The target is a SnoaL-like domain-containing protein from leotiomyceta.

Target sequence: MSGLDLATSQTEWPTTPVPDAVKKFIDEFFIVMDNNTPDAGERLAADFFTPTASFTITGGTYVGTEEIKISRIAAWKVVTSRAHRYLKVYTCKEDASDLLTIGLADMGLINGKTLQGNFISRIVFEDVNAPYGELRMKLFQAWGDSGPLIRALQEGQ

Starting minibinder sequence: MMTPKEKLIKKMIKLMDEASALLKEALDSDDDEDQPELAEKIQKIEVELIRAARRLPKSDKDQ

Predicted complex (target, then binder):
């Protein structure tokens, strides 16, 4: 794995200052999200989210530690590989506490096909100025058009 | 005065909040008859979000 594959390695950041700890947090978050490991859900809940956080991805919303722990079980049923990249980050706040992002996801599917799709996400931090290791999201949402994924899965039929 | 970019970002955030509420309603509902209507509403919001994202400026320094 090259260091140039990190989710924010080529991100265009807003003029509003974004702390380096936030950028590192996002890179580590997508390392956990993009790798199918047995401990992924536990790491998400413990290291990235507050105890009452809301985590919304395709197909579901997971609220709180226990739901977030089990959120990755379904994530790998039809998708065999993921690589998320943030292209551009926006905010209307004076700090980086509430970010709107535009990104690309590269996915490999169980039927051998691949696809690339745009996604939009929102990140809300509990305390954006917390030291690295203490940063936590109160909210993460990712939204994208599921049509291309559904069609790619069906084409093997 | 809010810039066009700021207006669009805030619109997208409001759409995301609406979609999240609809998704929670769908996940909490025991009534299967509501599911197609809720899914359609969420999908329309996802399309609006993608359209809005395409209209966002590529650089914060375009002002």
């Amino acid at each position: 794995m090259s260091g140039l594959d990190l989710a924010t390695s080529q991100t265009e950041w807003p003029t509003t200052p974004v702390p380096d700890a936030v950028k590192k947090f996002i890179d580590e978050f997508f390392i956990v999200m993009d790798n199918n490991t047995p401990d992924a859900g536990e790491r998400l809940a413990a290291d990235f989210f507050t105890p009452t956080a809301s985590f919304t991805i395709t197909g579901g919303t997971y609220v709180g530690t226990e739901e977030i722990k089990i959120s990755r079980i379904a994530a790998w049923k039809v998708v065999t590989s993921r690589a998320h990249r943030y292209l551009k980050v926006y905010t209307c706040k004076e700090d980086a506490s509430d970010l709107l992002t535009i990104g690309l996801a590269d996915m490999g599917l169980i039927n051998g096909k691949t696809l690339q799709g745009n996604f939009i996400s929102r990140i809300v931090f509990e305390d954006v100025n917390a030291p690295y290791g203490e940063l936590r999201m109160k909210l993460f949402q990712a939204w994208g058009d599921s049509g291309p994924l559904i069609r790619a899965l069906q084409e093997g039929q | 005065m809010m810039t066009p970019k700021e207006k669009l970002i805030k619109k997208m955030i409001k759409l995301m909040d609406e979609a999240s509420a609809l998704l929670k309603e769908a996940l909490d509902s025991d009534d299967d008859e509501d599911q197609p209507e809720l899914a359609e509403k969420i999908q329309k919001i996802e399309v609006e979000l993608i359209r809005a994202a395409r209209r966002l400026p590529k650089s914060d320094k375009d002002q």

All structures and binding effects described here were computed, and none was measured.

The first variant carried Asp60Glu, in the binder's second helix. Asp60 lay against target Pro14, hydrogen-bonded to the backbone of Thr15 and formed a salt bridge with Lys88. The predicted consequence for complex formation was essentially nil. Glu60 kept the charge but only grazed target Thr15, which suggests that the aspartate's contacts were not decisive. The starting design remained the running best.

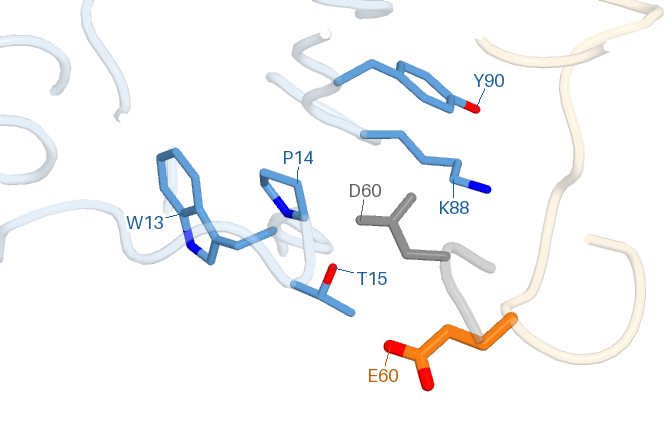
Asp60Glu near target Pro14, Thr15 and Lys88, with the old side chain gray, the new one orange and the target's residues blue. The close-ups each come from a single predicted structure, whose polar contacts are dashed; the text counts only contacts that most of the models share.

Met16Phe changed a residue in the binder's first helix that rested on target Leu100, Ile120, Arg122 and Trp143. When it was introduced into the running best, predicted binding was weakened. No reliable pose emerged, so the new contacts could not be read. A rigid ring may fit poorly where a flexible methionine can bend among its neighbors. Met16 stayed.

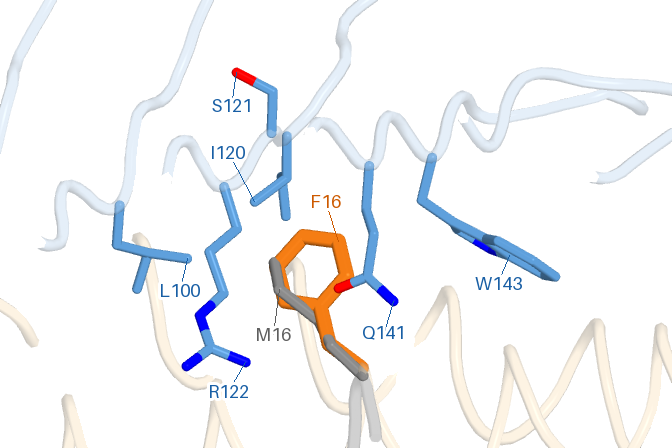
Met16Phe among target Leu100, Ile120, Arg122 and Trp143.

One position along, Asp17Asn replaced a binder residue that formed a salt bridge with target Arg122. Basically, it pushed predicted binding upward, and this variant became the running best. Asn17 hydrogen-bonded to target Gln141 instead. Binder Ser20 and Lys24 picked up target Thr61, while earlier residues of the helix lost contacts with target Tyr90 and Cys92. The new hydrogen bond, or the accompanying shift in contacts along the helix, may have outweighed the salt bridge.

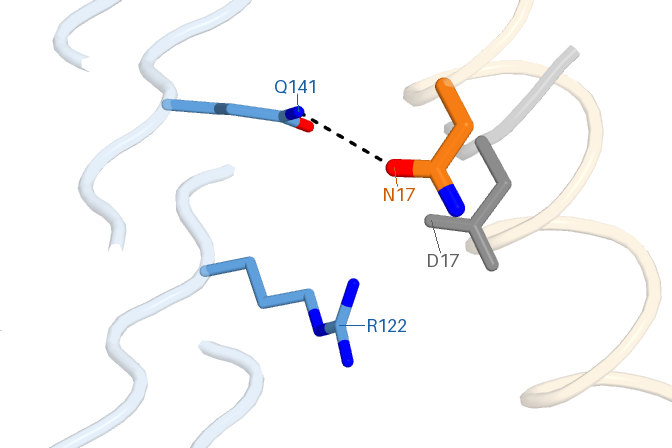
Asp17Asn beside target Arg122 and Gln141.

Ser20Thr + Ile50Phe altered both binder helices. Ser20 hydrogen-bonded to target Thr56 and Thr61 and touched Trp143, while Ile50 lay against target Ile120 and Asp145. The computed result was a gain, and both replacements were carried forward. Thr20 rested on target Thr56 without the serine's hydrogen bonds, and Phe50 spread across target Asn118, Phe119, Ile120, Gly144 and Asp145. A broad ring plausibly covers these strands well, especially where glycine leaves room, but the gain could not be assigned to either replacement alone.

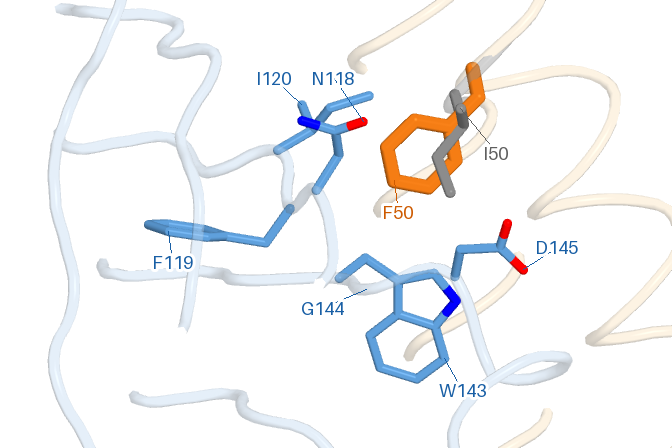
Ile50Phe with target Asn118, Phe119, Ile120, Gly144 and Asp145.

Asn17Ala shortened the binder side chain that hydrogen-bonded to target Gln141. With it in the running best, modelled binding was weakened. Ala17 hardly reached Gln141, and a methyl group cannot form a side-chain hydrogen bond. Losing that polar link was the likely cost, and Asn17 was kept.

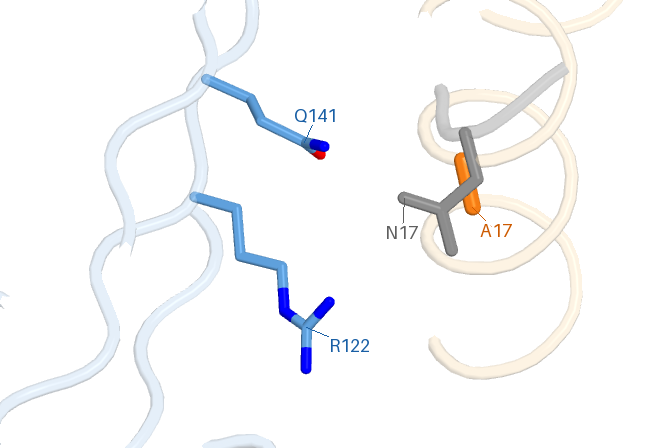
Asn17Ala next to target Arg122 and Gln141.

Next came Leu27Phe + Leu56Val. Leu27, in the binder's first helix, sat on target Gly60, and Leu56, in the second, sat on target Tyr90. Together the replacements drove predicted binding sharply downward, and neither was kept. Phe27 only brushed target Gly59, while Val56 still reached Tyr90. Binder Lys24 also lost target Thr61, and binder Asp60 lost its hydrogen bond to the target's Thr15 backbone. The ring may have fitted poorly, or valine may have been less suited to the helix; the pairing left this open.

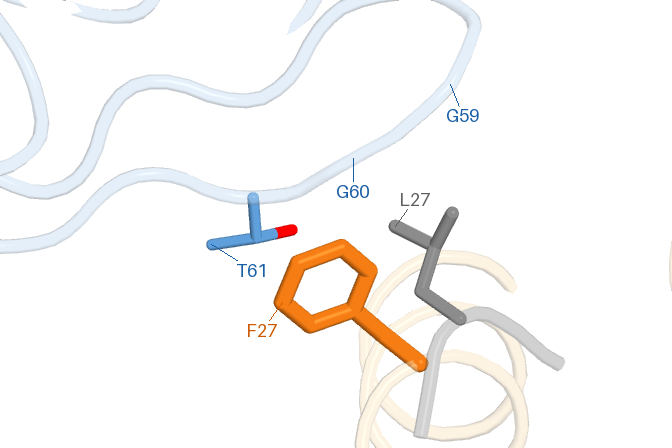
Leu27Phe beside target Gly59, Gly60 and Thr61.

Met16Asn returned to the binder's methionine, which by now touched target Ile120, Ser121, Arg122 and Gln141. The predicted effect on complex formation was a large loss. The variant had no dependable pose and was discarded. Asparagine is shorter and polar, so it probably could not supply the nonpolar packing that methionine offered against Ile120.

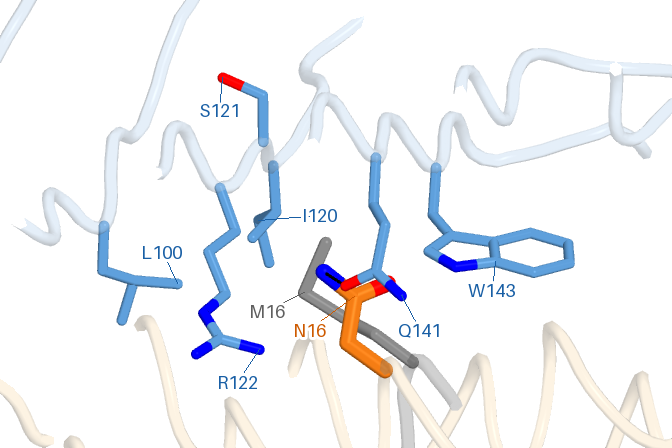
Met16Asn with target Ile120, Ser121, Arg122 and Gln141.

Phe50Thr replaced the binder ring that covered target Asn118, Phe119, Ile120, Gly144 and Asp145. When it entered the running best, computed binding was greatly weakened. Thr50 made only glancing contact with target Ile120 and Asp145, and neighboring binder Leu49 lost Ile120. This single replacement pointed to a need for nonpolar bulk at position 50, although it did not compare phenylalanine with the original isoleucine. Phe50 stayed.

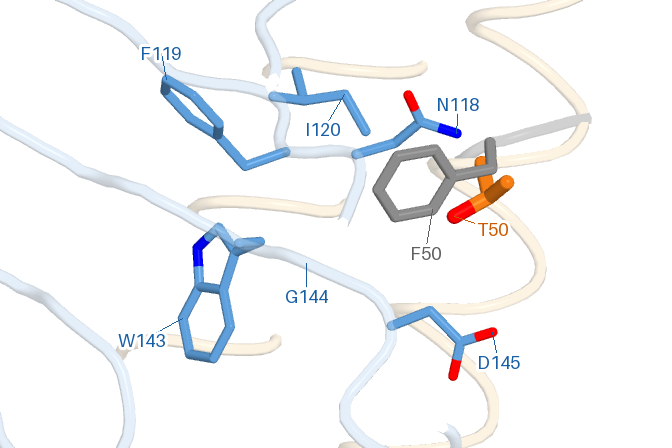
Phe50Thr over target Asn118, Phe119, Ile120, Gly144 and Asp145.

Leu49Tyr + Lys61Glu combined two replacements in the binder's second helix. Leu49 nestled against target Ile120 and Trp143, whereas Lys61 had no lasting contact with the target. The pair sent predicted binding steeply downward and was dropped. No trustworthy pose was obtained. Crowding by the larger tyrosine was one possible cause, but the charge reversal could also have mattered, since charges can act without direct contact.

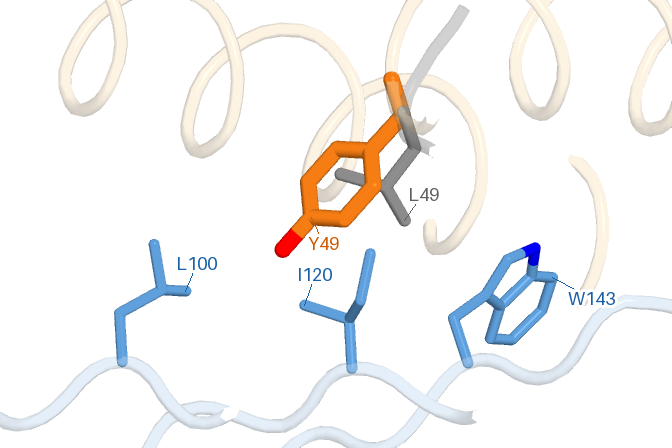
Leu49Tyr near target Leu100, Ile120 and Trp143, with the variant laid onto the earlier design's pose.

Met16Tyr placed a ring bearing a hydroxyl where the binder's methionine met target Ile120, Ser121, Arg122 and Gln141. The modelled consequence was a large loss, so Met16 was retained. Once again the complex could not be placed with confidence. Taken with the phenylalanine variant, this suggested that the site accommodates aromatic rings poorly, and burying a hydroxyl may have added to the cost.

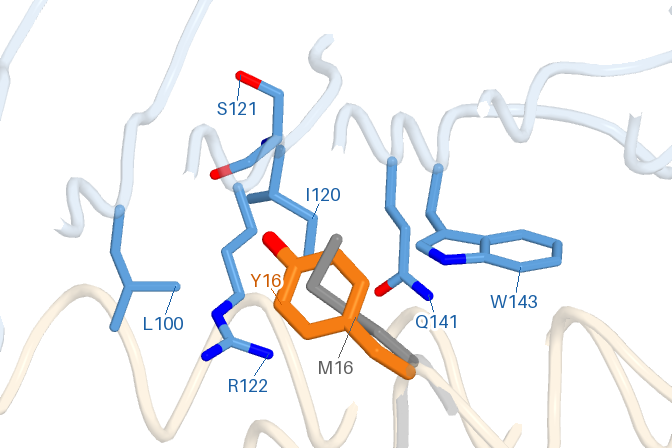
Met16Tyr among target Ile120, Ser121, Arg122, Gln141 and Trp143.

Glu46Pro fell within the binder's second helix, where Glu46 leaned on target Trp143 and hydrogen-bonded to Ser146. With this replacement, predicted binding was much weaker, and the running best stood. The variant yielded no convincing pose. Proline lacks the backbone hydrogen that helical bonding requires, so besides removing the glutamate's contacts it may have distorted the helix carrying binder Leu49 and Phe50.

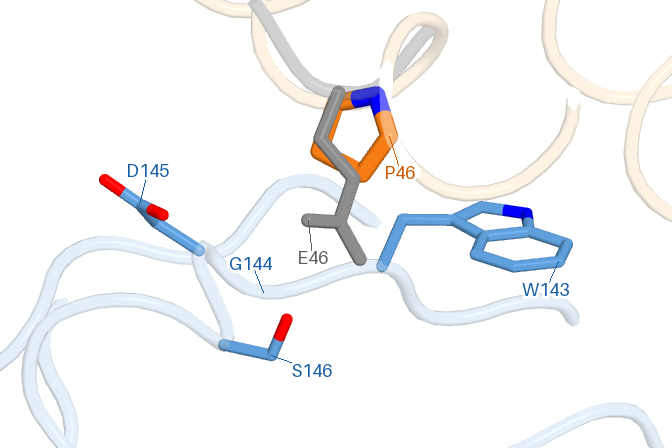
Glu46Pro beside target Trp143, Asp145 and Ser146.

Pro57Leu lay farther along the same binder helix, where the backbone of Pro57 hydrogen-bonded to target Tyr90. It pushed predicted binding strongly upward, giving a new running best. Leu57 packed against target Lys88 and Ile102. Binder Glu6 and Lys10 regained target Cys92 and binder Ile9 regained Tyr90, while binder Asp60 let go of target Thr15. Leucine probably suited both Ile102 and the hydrocarbon stem of Lys88, and removing proline may also have steadied the helix.

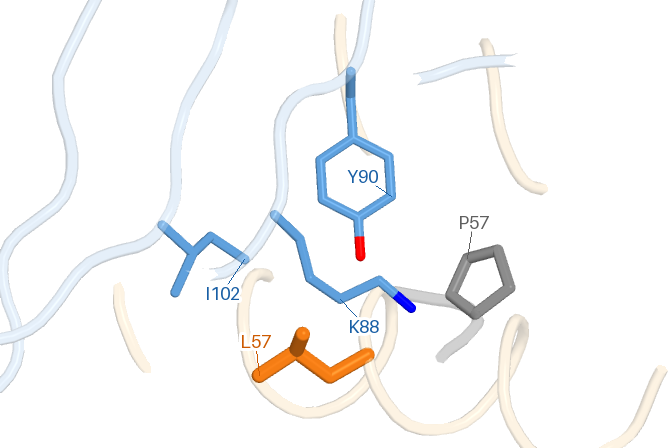
Pro57Leu with target Lys88, Tyr90 and Ile102, with the old binder laid onto the new pose.

Met16Leu was tried in this new background, where binder Met16 touched target Ile120, Ser121, Arg122, Gln141 and Trp143. The calculation showed no real difference in complex formation. Leu16 kept only Ile120 of those partners, and binder Glu46 gained hydrogen bonds to target Trp143 and the backbone of Ser146. Set against the aromatic and polar variants, this suggested that an aliphatic side chain of moderate size mattered more than methionine's full reach. The running best kept Met16.

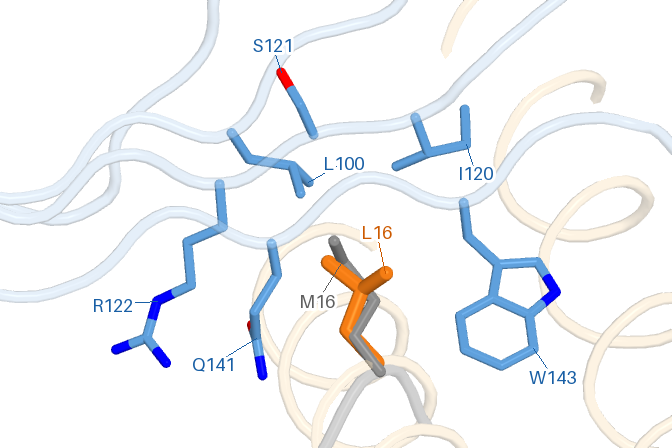
Met16Leu among target Ile120, Ser121, Arg122, Gln141 and Trp143.

Asn17Asp restored the binder's original residue in place of the asparagine that hydrogen-bonded to target Gln141. When it was introduced, predicted binding was left essentially unchanged, and Asn17 stayed. Asp17 formed the salt bridge with target Arg122 and also bonded to Gln141, which it had not done in the starting design. Across the variants at this position, reaching Gln141 seemed to matter more than charge, and the earlier advantage of asparagine apparently depended on the rest of the binder.

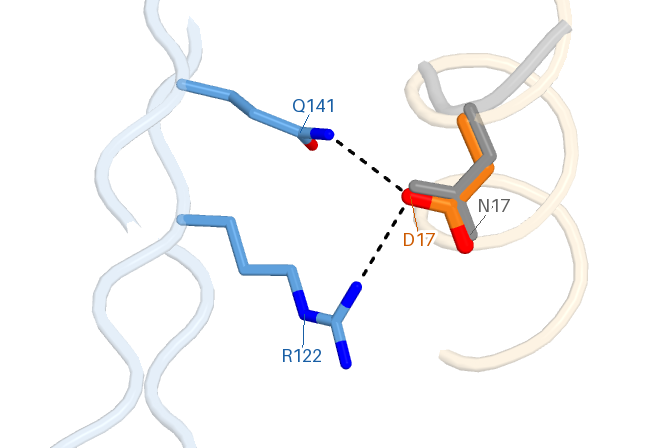
Asn17Asp between target Arg122 and Gln141.

Leu27Gln put a polar side chain where the binder's leucine lay on target Gly60. Basically, it moved predicted binding in neither direction, and it was not adopted. Gln27 still lay on Gly60 and added a hydrogen bond to the backbone of target Thr61. At the margin of an interface such a bond often just replaces one with water, which could explain the lack of benefit.

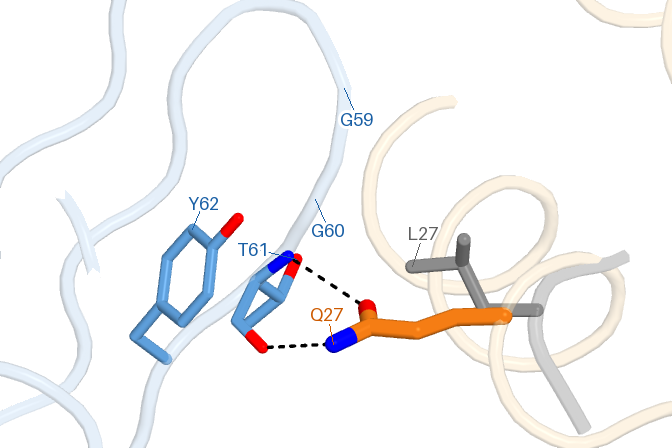
Leu27Gln alongside target Gly59, Gly60 and Thr61.

In Lys24Arg + Phe50Ser, the outgoing binder lysine had rested on target Thr61, and the phenylalanine had covered target Asn118, Phe119, Ile120, Trp143, Gly144 and Asp145. The predicted outcome was a large loss, and both replacements were set aside. Arg24 kept Thr61, bonded to its backbone and formed a salt bridge with target Glu67. Ser50 scarcely touched target Ile120 and Asp145, and binder Leu49 again lost Ile120. The resemblance to Phe50Thr made the missing ring the likelier cause, though Arg24 was never tested alone.

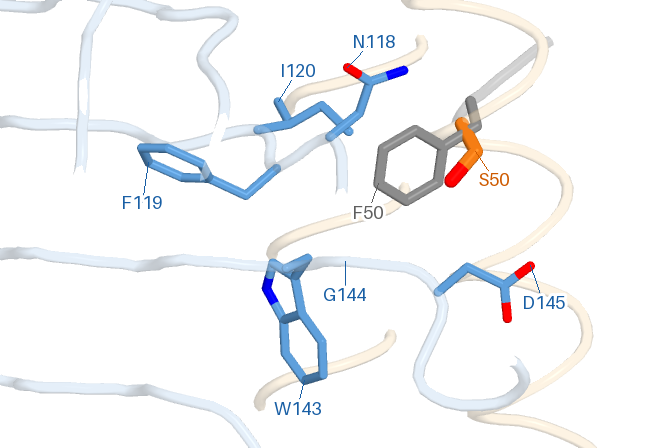
Phe50Ser over target Asn118, Phe119, Ile120, Trp143, Gly144 and Asp145.

Asn17Asp + Leu27Gln brought together two replacements already tried singly. Binder Asn17 hydrogen-bonded to target Gln141, and binder Leu27 sat on target Gly60. With both introduced, modelled binding stayed about the same, as did the running best. Asp17 again engaged target Arg122 and Gln141, and Gln27 again bonded to the target's Thr61 backbone. The extra polar contacts apparently offered no more together than apart.

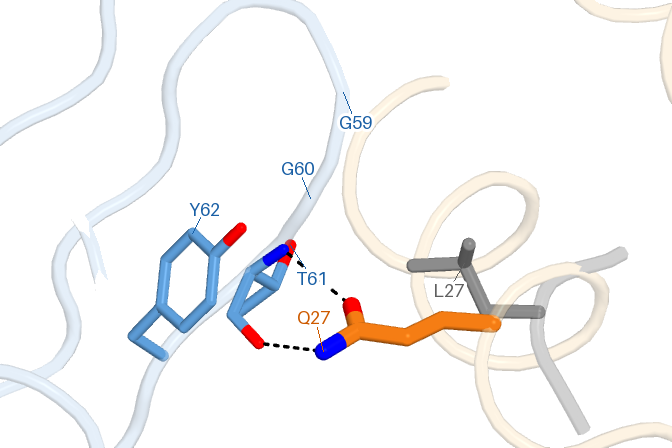
Leu27Gln, from the variant with both replacements, near target Gly59, Gly60 and Thr61.

Ala19Gly removed a methyl group in the binder's first helix that touched target Trp143. This made no appreciable difference to predicted binding, and Ala19 was retained. Gly19 was barely in contact with the tryptophan, while binder Thr20 gained a hydrogen bond to target Thr56 and binder Met16 reached target Leu100. The methyl probably contributed little, or these small adjustments made up for it.

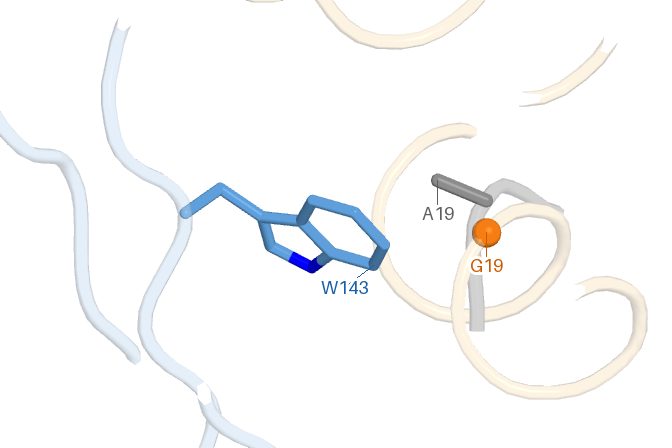
Ala19Gly beside target Trp143.

The best design overall was the one reached with Pro57Leu, carrying Asp17Asn + Ser20Thr + Ile50Phe + Pro57Leu. It was predicted to bind far better than the starting design, and its interface was modelled with confidence.

Final sequence: MMTPKEKLIKKMIKLMNEATALLKEALDSDDDEDQPELAEKIQKIEVELFRAARRLLKSDKDQ

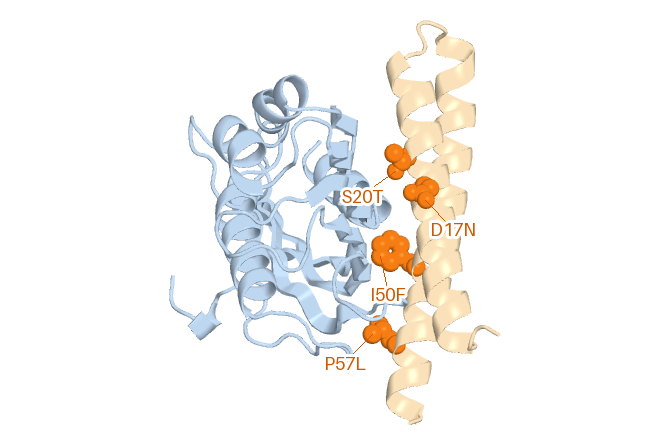
The whole final complex, with the target pale blue, the binder pale orange and the side chains that differ from the start as orange spheres.

For this target, the predictions favor a binder whose two helices lay nonpolar side chains across the strands bearing Ile102, Ile120 and Trp143. Binder position 16 does best with a moderately sized aliphatic residue, methionine or leucine, against target Ile120. Position 50 calls for a large nonpolar residue such as phenylalanine, spanning target Ile120 and Gly144. At position 57, leucine is strongly favored over proline and reaches target Lys88 and Ile102. Position 17 favors a polar side chain that hydrogen-bonds to target Gln141, and either asparagine or aspartate serves in the final background. Binder positions 19, 27 and 60 tolerate at least some change, and added polar contacts at position 27 bring no predicted gain.

The predictions argue against aromatic residues or asparagine at binder position 16, alanine at 17, small polar residues at 50 and proline at 46. Leu27Phe + Leu56Val and Leu49Tyr + Lys61Glu are also strongly disfavored, but only as pairs, since their members were never tested separately.